The target was a transglycosylase from Bacillota. Its site combined a helical surface with neighbouring strands and loops, and the binder was a nanobody.

Target sequence: MKNTYCDKCKKGFIVEVKSEQLEGNIERVYFTCPHCGEDYTSYYTNVLVQIKQRKVRELAEKFEKERNPLKAEKIFKQYQKAKKTVGEEMEKLRKRIQASTN

Starting nanobody: QVQLQESGGGLVQAGGSLRLSCTTSGLTFILYELSWFRQAPGEEREFVGAIRWIDGSTDYADSVKGRFTISRDNAKNTFYLQMNSLKTEDTAVYYCAAKDLLLNPNRVLYDYWGQGTQVTVSS

The two are predicted to dock like this:
């Protein structure tokens, strides 16, 4: 169960996440306010983003399990770099879609 | 598969204290922001506070600042809501929630929720 508040009408609601396929094998994940119909994009994704996200999750799991401080520090640095790359890639997708709709 | 379960709710007199627990499974803490919400009868669910794993930073609703504290114990896969100086207005079902920071870096959307625990503050 996911809860949020609508920025437009200020009413709370349970989020029902939806997805749609866009050009270029890009997926838009979104939801709508059931009270006013306002449309909210949660994020855009594609296969490349998902592959990079899988790597971040693997590094996070390794970091959490590692007991050796030197190895943990190395894993954490790899995690931070991988996470930054995912953020940059997702931002590129967002900008590309917004530019094509303007 | 991420699961959250609240415990520690109950009846307490105004001015008293109570500590809620949220036990997690399947959650890699560094990937999540962890939060408490509450819902009183006939009202919308209200944000109470959040904690981020990476730096331990916390954020609280104005109505609870100075009275409530969020903390975590990673060895027990648990995070807590310490509620002090309780008021009758704090009576609600309290929910813990987790937001996946990797999926939605630009929006506030909580992906996993517990079932809730009742807190009743009597005058």

All structures and changes in binding were computed, not measured. Numbering is sequential along each chain rather than by an antibody scheme, and every mutation was made in the incumbent, the best binder so far.

In this binder, I30P, D100E, L103Y and Y110D together reduced predicted binding. I30 in CDR1 had rested against target A60, F63 and Y79. In CDR3, D100 had formed a salt bridge with target R57, L103 had leaned on target Y43, and Y110 had grazed target K2. The mutant could not be placed reliably, so no single mutation could be blamed.

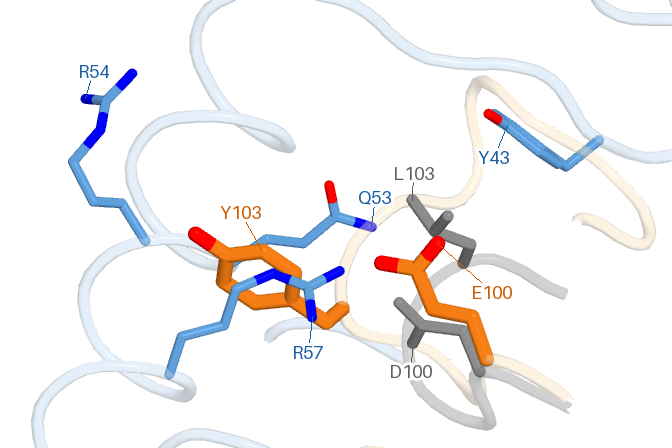
L103Y and D100E overlaid on the earlier pose near target Y43 and R57, with old side chains gray, new ones orange and target residues blue. Only one of the repeated predictions is pictured each time, with dashes for its possible hydrogen bonds; the discussion ignores those that don't recur across predictions.

With D100N introduced, the modelled affinity fell. Asparagine is about the size of aspartate but neutral, so losing the charge pairing with target R57 was the likely cause, although no dependable structure emerged to confirm it.

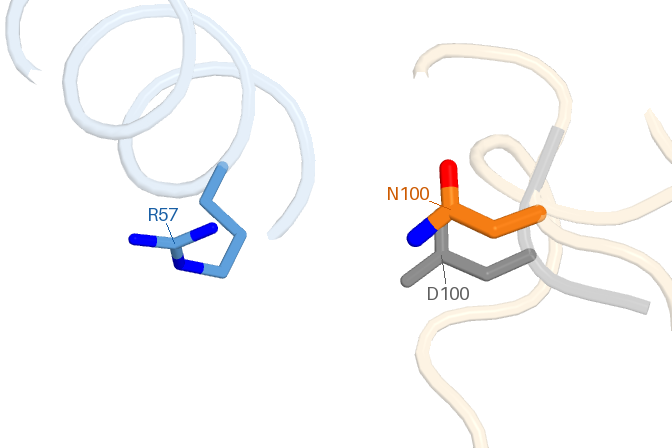
D100N beside target R57.

The T28H/L109A mutant was predicted to bind less avidly than the incumbent. T28 had touched target A60, and L109 had lain against target K2 and V15. Alanine would cover less of that surface, but the pose was uncertain and the histidine may also have mattered.

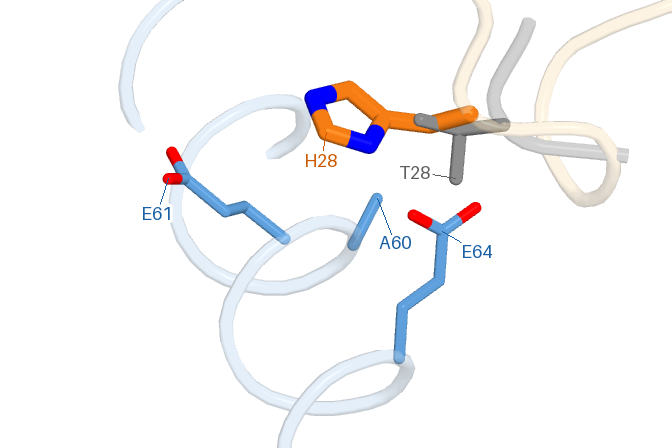
T28H with target A60, E61 and E64.

Given T28R, L102Q, N104S and R107E, the nanobody was expected to bind less strongly. L102 had nestled among target Q53, V56, R57 and V86, N104 had hydrogen-bonded to target S42, and R107 had brushed target D7. No clear binding mode emerged. Possible costs included making position 102 polar and putting an acid near target D7.

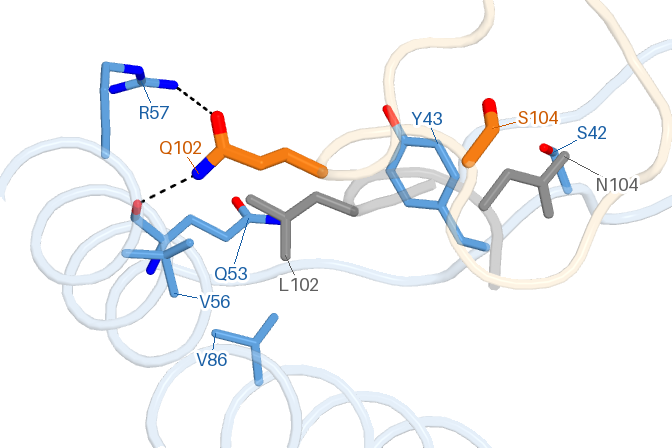
L102Q and N104S with target S42, Q53, V56, R57 and V86.

For F29L, I54D, L101T and P105Q, predicted binding rose sharply, and this mutant became the incumbent. In CDR2, I54 had only contacted target F76. D54 kept that contact, packed against and hydrogen-bonded to target Y79, and formed a salt bridge with target K83. T101 hydrogen-bonded to the same lysine, whereas L101 had lacked a steady partner. Q105 gained contact with target S42 and Y43, and binder N106 picked up a hydrogen bond to the backbone of target T41. Position 29 lost its backbone hydrogen bond to target E64. Giving the lysine two polar partners plausibly helped, though the four mutations were not separated.

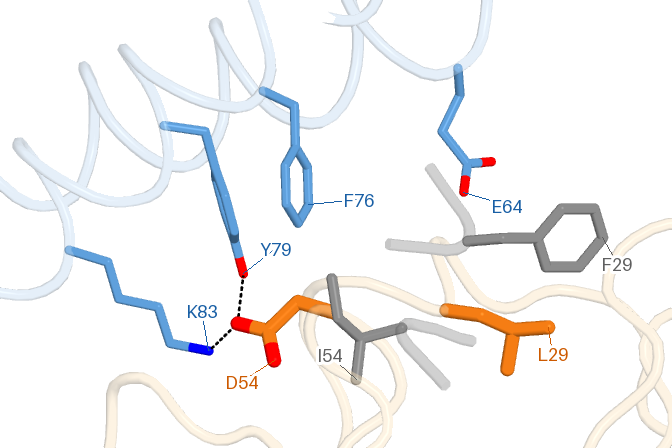
I54D and F29L with target E64, F76, Y79 and K83.

The computed outcome of L102R, L103T, V108F and L109G was a large loss of binding. The three leucines had covered target V56 and its neighbours, target Y43 and target F31 respectively, while V108 had touched target D7. The complex could not be modelled with confidence. Removing so much hydrophobic surface, and bringing arginine near target R57 and K83, were both plausible liabilities.

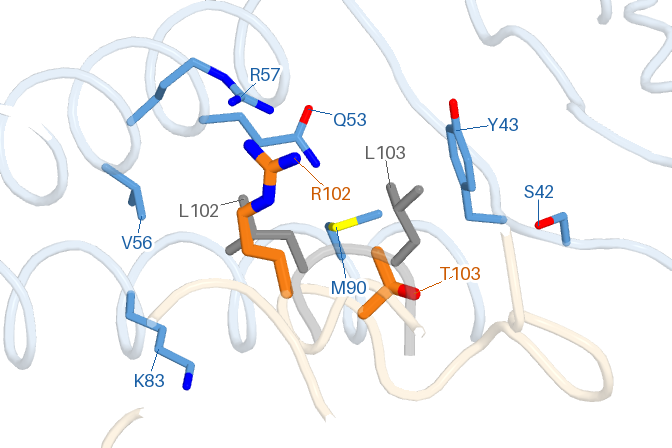
L102R and L103T with target Y43, V56, R57 and K83.

On its own, L102H greatly reduced predicted binding. Leucine had fitted against target Q53, V56, R57 and K83. Histidine packed only against target V56, with a hydrogen bond from its backbone to target Q53. Binder V108 gained a contact with target T4, but L103 left target Y43 and N106 lost its bond to target T41. This suggested that a flat, polar ring suited the spot poorly and unsettled the loop around it.

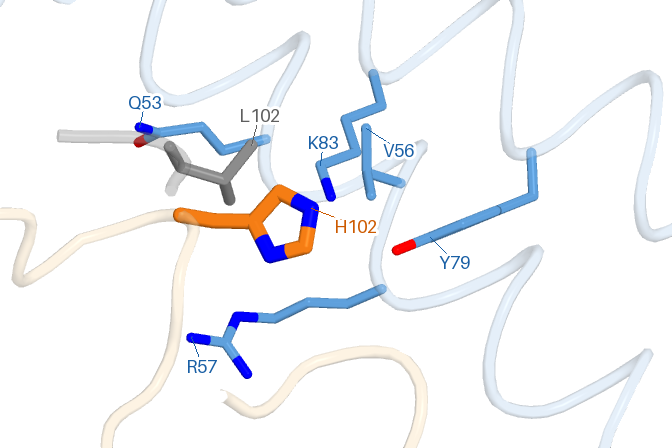
L102H among target Q53, V56, R57 and K83.

With I30D and L31P introduced, the computed affinity fell steeply. I30 had occupied the patch formed by target A60, F63 and Y79, and L31 had lain against target R57 and A60. With no trustworthy pose, the explanation remained an inference: charge is costly on a hydrophobic surface, and proline could have distorted CDR1.

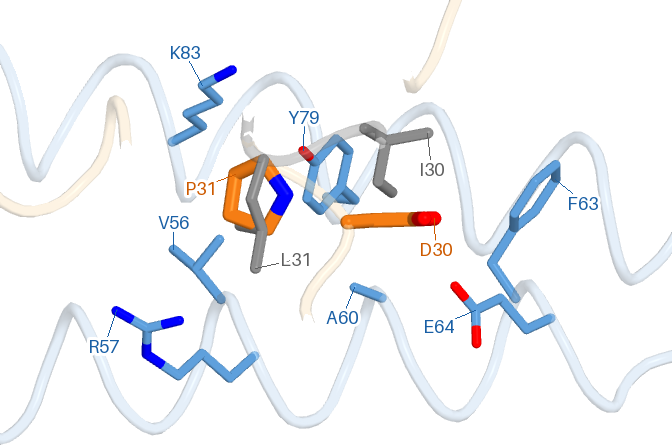
I30D and L31P with target R57, A60, F63 and Y79.

The L109Y mutant was predicted to bind more avidly than the incumbent, and replaced it. Leucine had by then contacted only target F31, whereas tyrosine reached target T4, V15 and F31. The larger aromatic side chain apparently covered this patch well enough to outweigh the loss of a salt bridge between binder D111 and target K2.

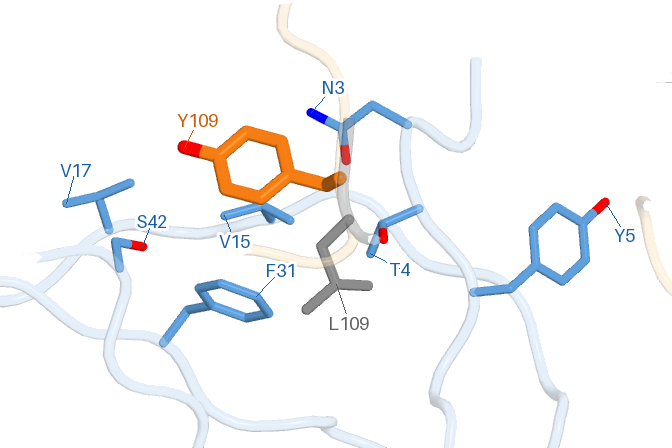
L109Y with target T4, V15, V17 and F31.

Carrying R52N, the nanobody was expected to bind about as strongly as before, so the incumbent stayed. R52 had sat near the like charge of target K83, and asparagine made no lasting contact. Any relief from repulsion may have been offset, since binder L102 lost touch with target K83 and binder W113 with target N3.

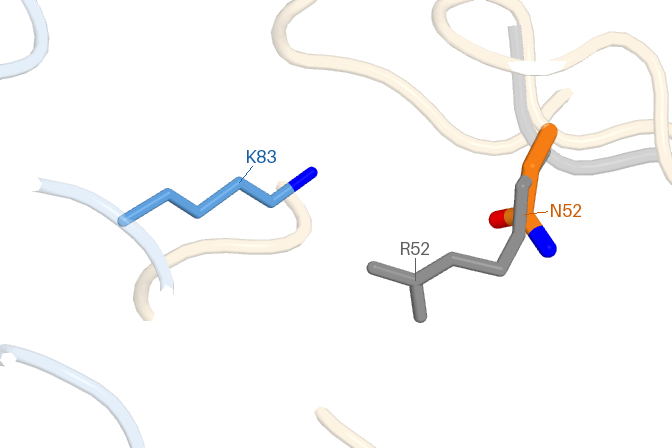
R52N near target K83.

For V108S with Y110F, modelled binding rose, and both mutations were carried forward. Serine gave up valine's contact with target F31, and position 110 only skimmed target N3 either way, so the local contacts did not explain the gain. The benefit may have been indirect: binder N106 gained a backbone-to-backbone hydrogen bond with target S42, R107 bonded to the backbone of target Y5, and L31 settled against target R57.

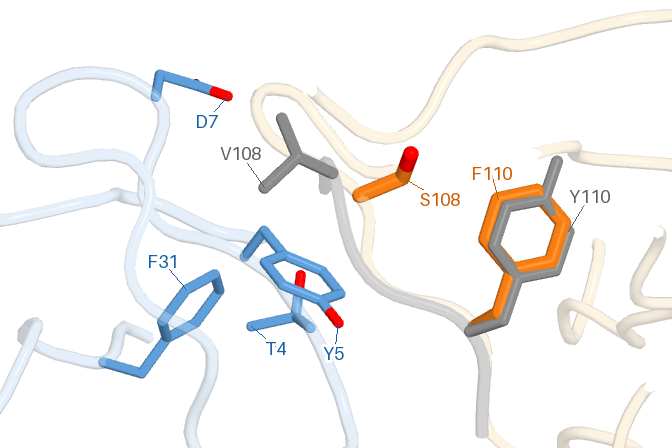
V108S and Y110F with target T4, Y5, D7 and F31.

The predicted result of I30W, L102Q, N104L and Y109E was a heavy loss of binding. N104 had been marginal, but I30 and L102 had been seated on the target's helices, and Y109 had covered target V15, V17 and F31. No reliable pose was found. Tryptophan may have been too bulky, and glutamine and glutamate too polar for those surfaces.

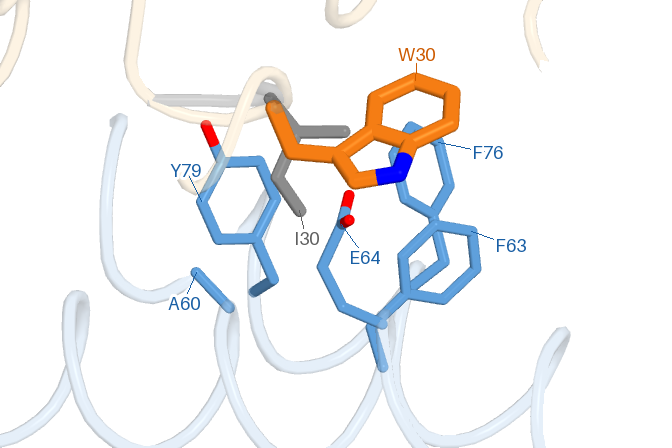
I30W overlaid on the earlier pose, near target A60, F63, F76 and Y79.

Together, I30V, L31S, N106T and R107I cut predicted binding sharply. V30 kept isoleucine's contacts and added others, and T106 preserved the backbone bond to target S42. The losses appeared at the other two positions. L31 had packed against target R57, A60 and Y79, but serine scarcely reached the last of these. I107 still touched target Y40 and gained a bond to target S42, but lacked arginine's salt bridge to target D7 and its hydrogen bonds to target Y5 and T41. L31S and R107I were therefore the likelier culprits.

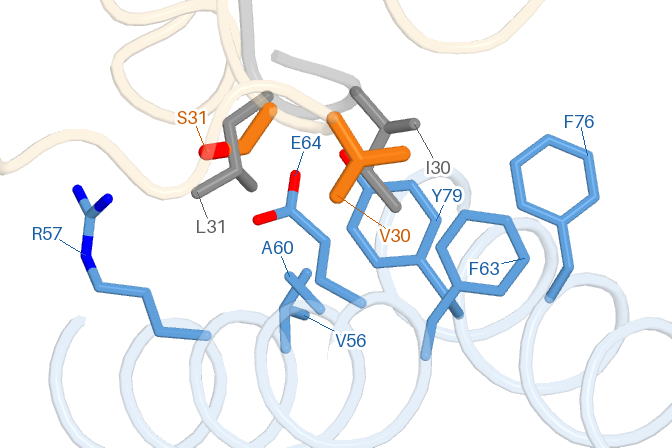
I30V and L31S with target R57, A60, F63 and Y79.

With Q105S and Y109L introduced, the predicted affinity dropped. Serine hydrogen-bonded to target S42, which glutamine had only grazed, and binder D111 regained its salt bridge with target K2. However, leucine lost tyrosine's reach to target V17, and the backbone pairing of binder N106 and R107 with target S42 and T41 disappeared. This fitted the earlier preference for tyrosine, though the serine could have contributed.

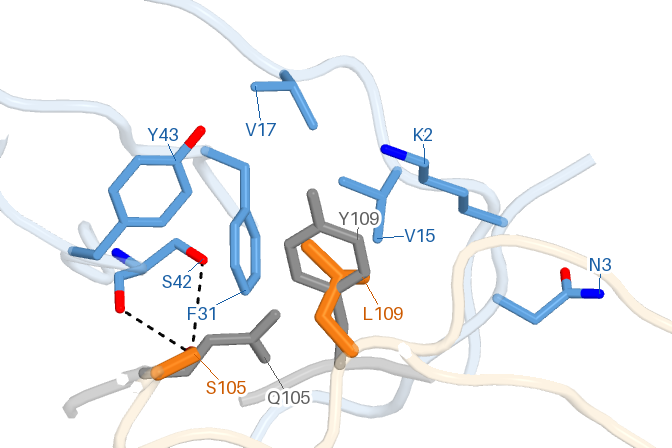
Y109L and Q105S with target V15, V17, F31 and S42.

The D100N/T101V mutant was expected to bind far less avidly than the incumbent. N100 lost the salt bridge to target R57, and V101, with a methyl in place of threonine's hydroxyl, lost the hydrogen bond to target K83. Both mutations roughly preserved size, which pointed to polar chemistry as the missing ingredient.

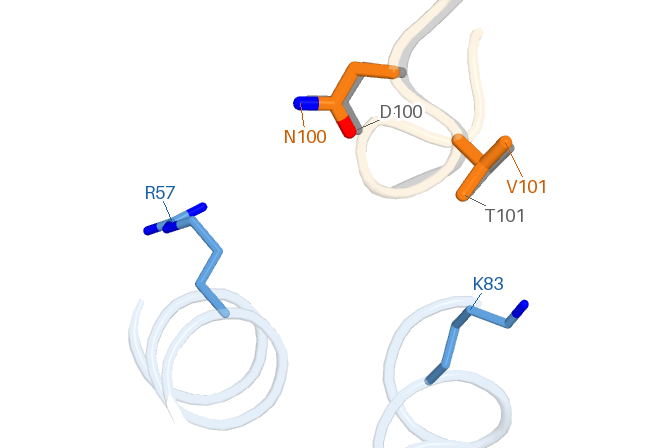
T101V and D100N with target R57 and K83.

Given D54I, N106P, Y109L and F110Y, the nanobody was predicted to bind much less strongly. I54 lay against target F76 and Y79 but could not pair with the charge of target K83. P106, which has no backbone NH, lost the hydrogen bond to target S42, and binder R107 lost its backbone bond to target T41. L109 traded target V17 for K2, while position 110 stayed peripheral. The restored salt bridge from binder D111 to target K2 evidently did not compensate.

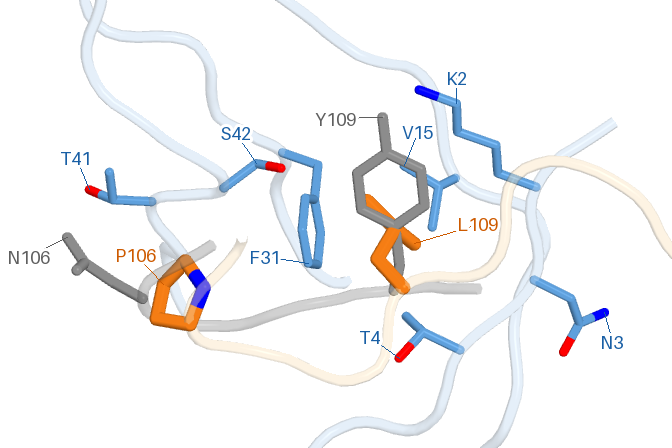
Y109L and N106P with target K2, V15, F31, T41 and S42.

The best design overall carried F29L, I54D, L101T, P105Q, V108S, L109Y and Y110F. It was predicted to bind far better than the starting nanobody, with a confidently modelled interface.

Final nanobody: QVQLQESGGGLVQAGGSLRLSCTTSGLTLILYELSWFRQAPGEEREFVGAIRWDDGSTDYADSVKGRFTISRDNAKNTFYLQMNSLKTEDTAVYYCAAKDTLLNQNRSYFDYWGQGTQVTVSS

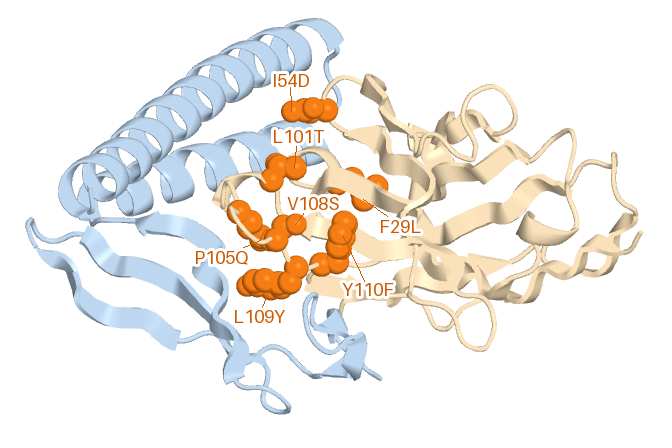
The final complex, with the target pale blue, the binder pale orange and side chains that differ from the start as orange spheres.

On the target's helices, the predictions favored aliphatic side chains at binder positions 30, 31 and 102, with the clearest evidence for L102. Beside them, they favored partners for the target's positive charges: D100 for target R57, and D54 and T101 for target K83. Across the strands and loops, the preferred design placed L103 on target Y43, aromatic Y109 over target V15, V17 and F31, and R107 against target D7, while the backbone of binder 106 and 107 paired with target S42 and T41. The changes to avoid, by these predictions, were neutralizing D100, shrinking the hydrophobic anchors or making them polar, and probably putting proline at 30, 31 or 106, although those prolines were only tried alongside other mutations.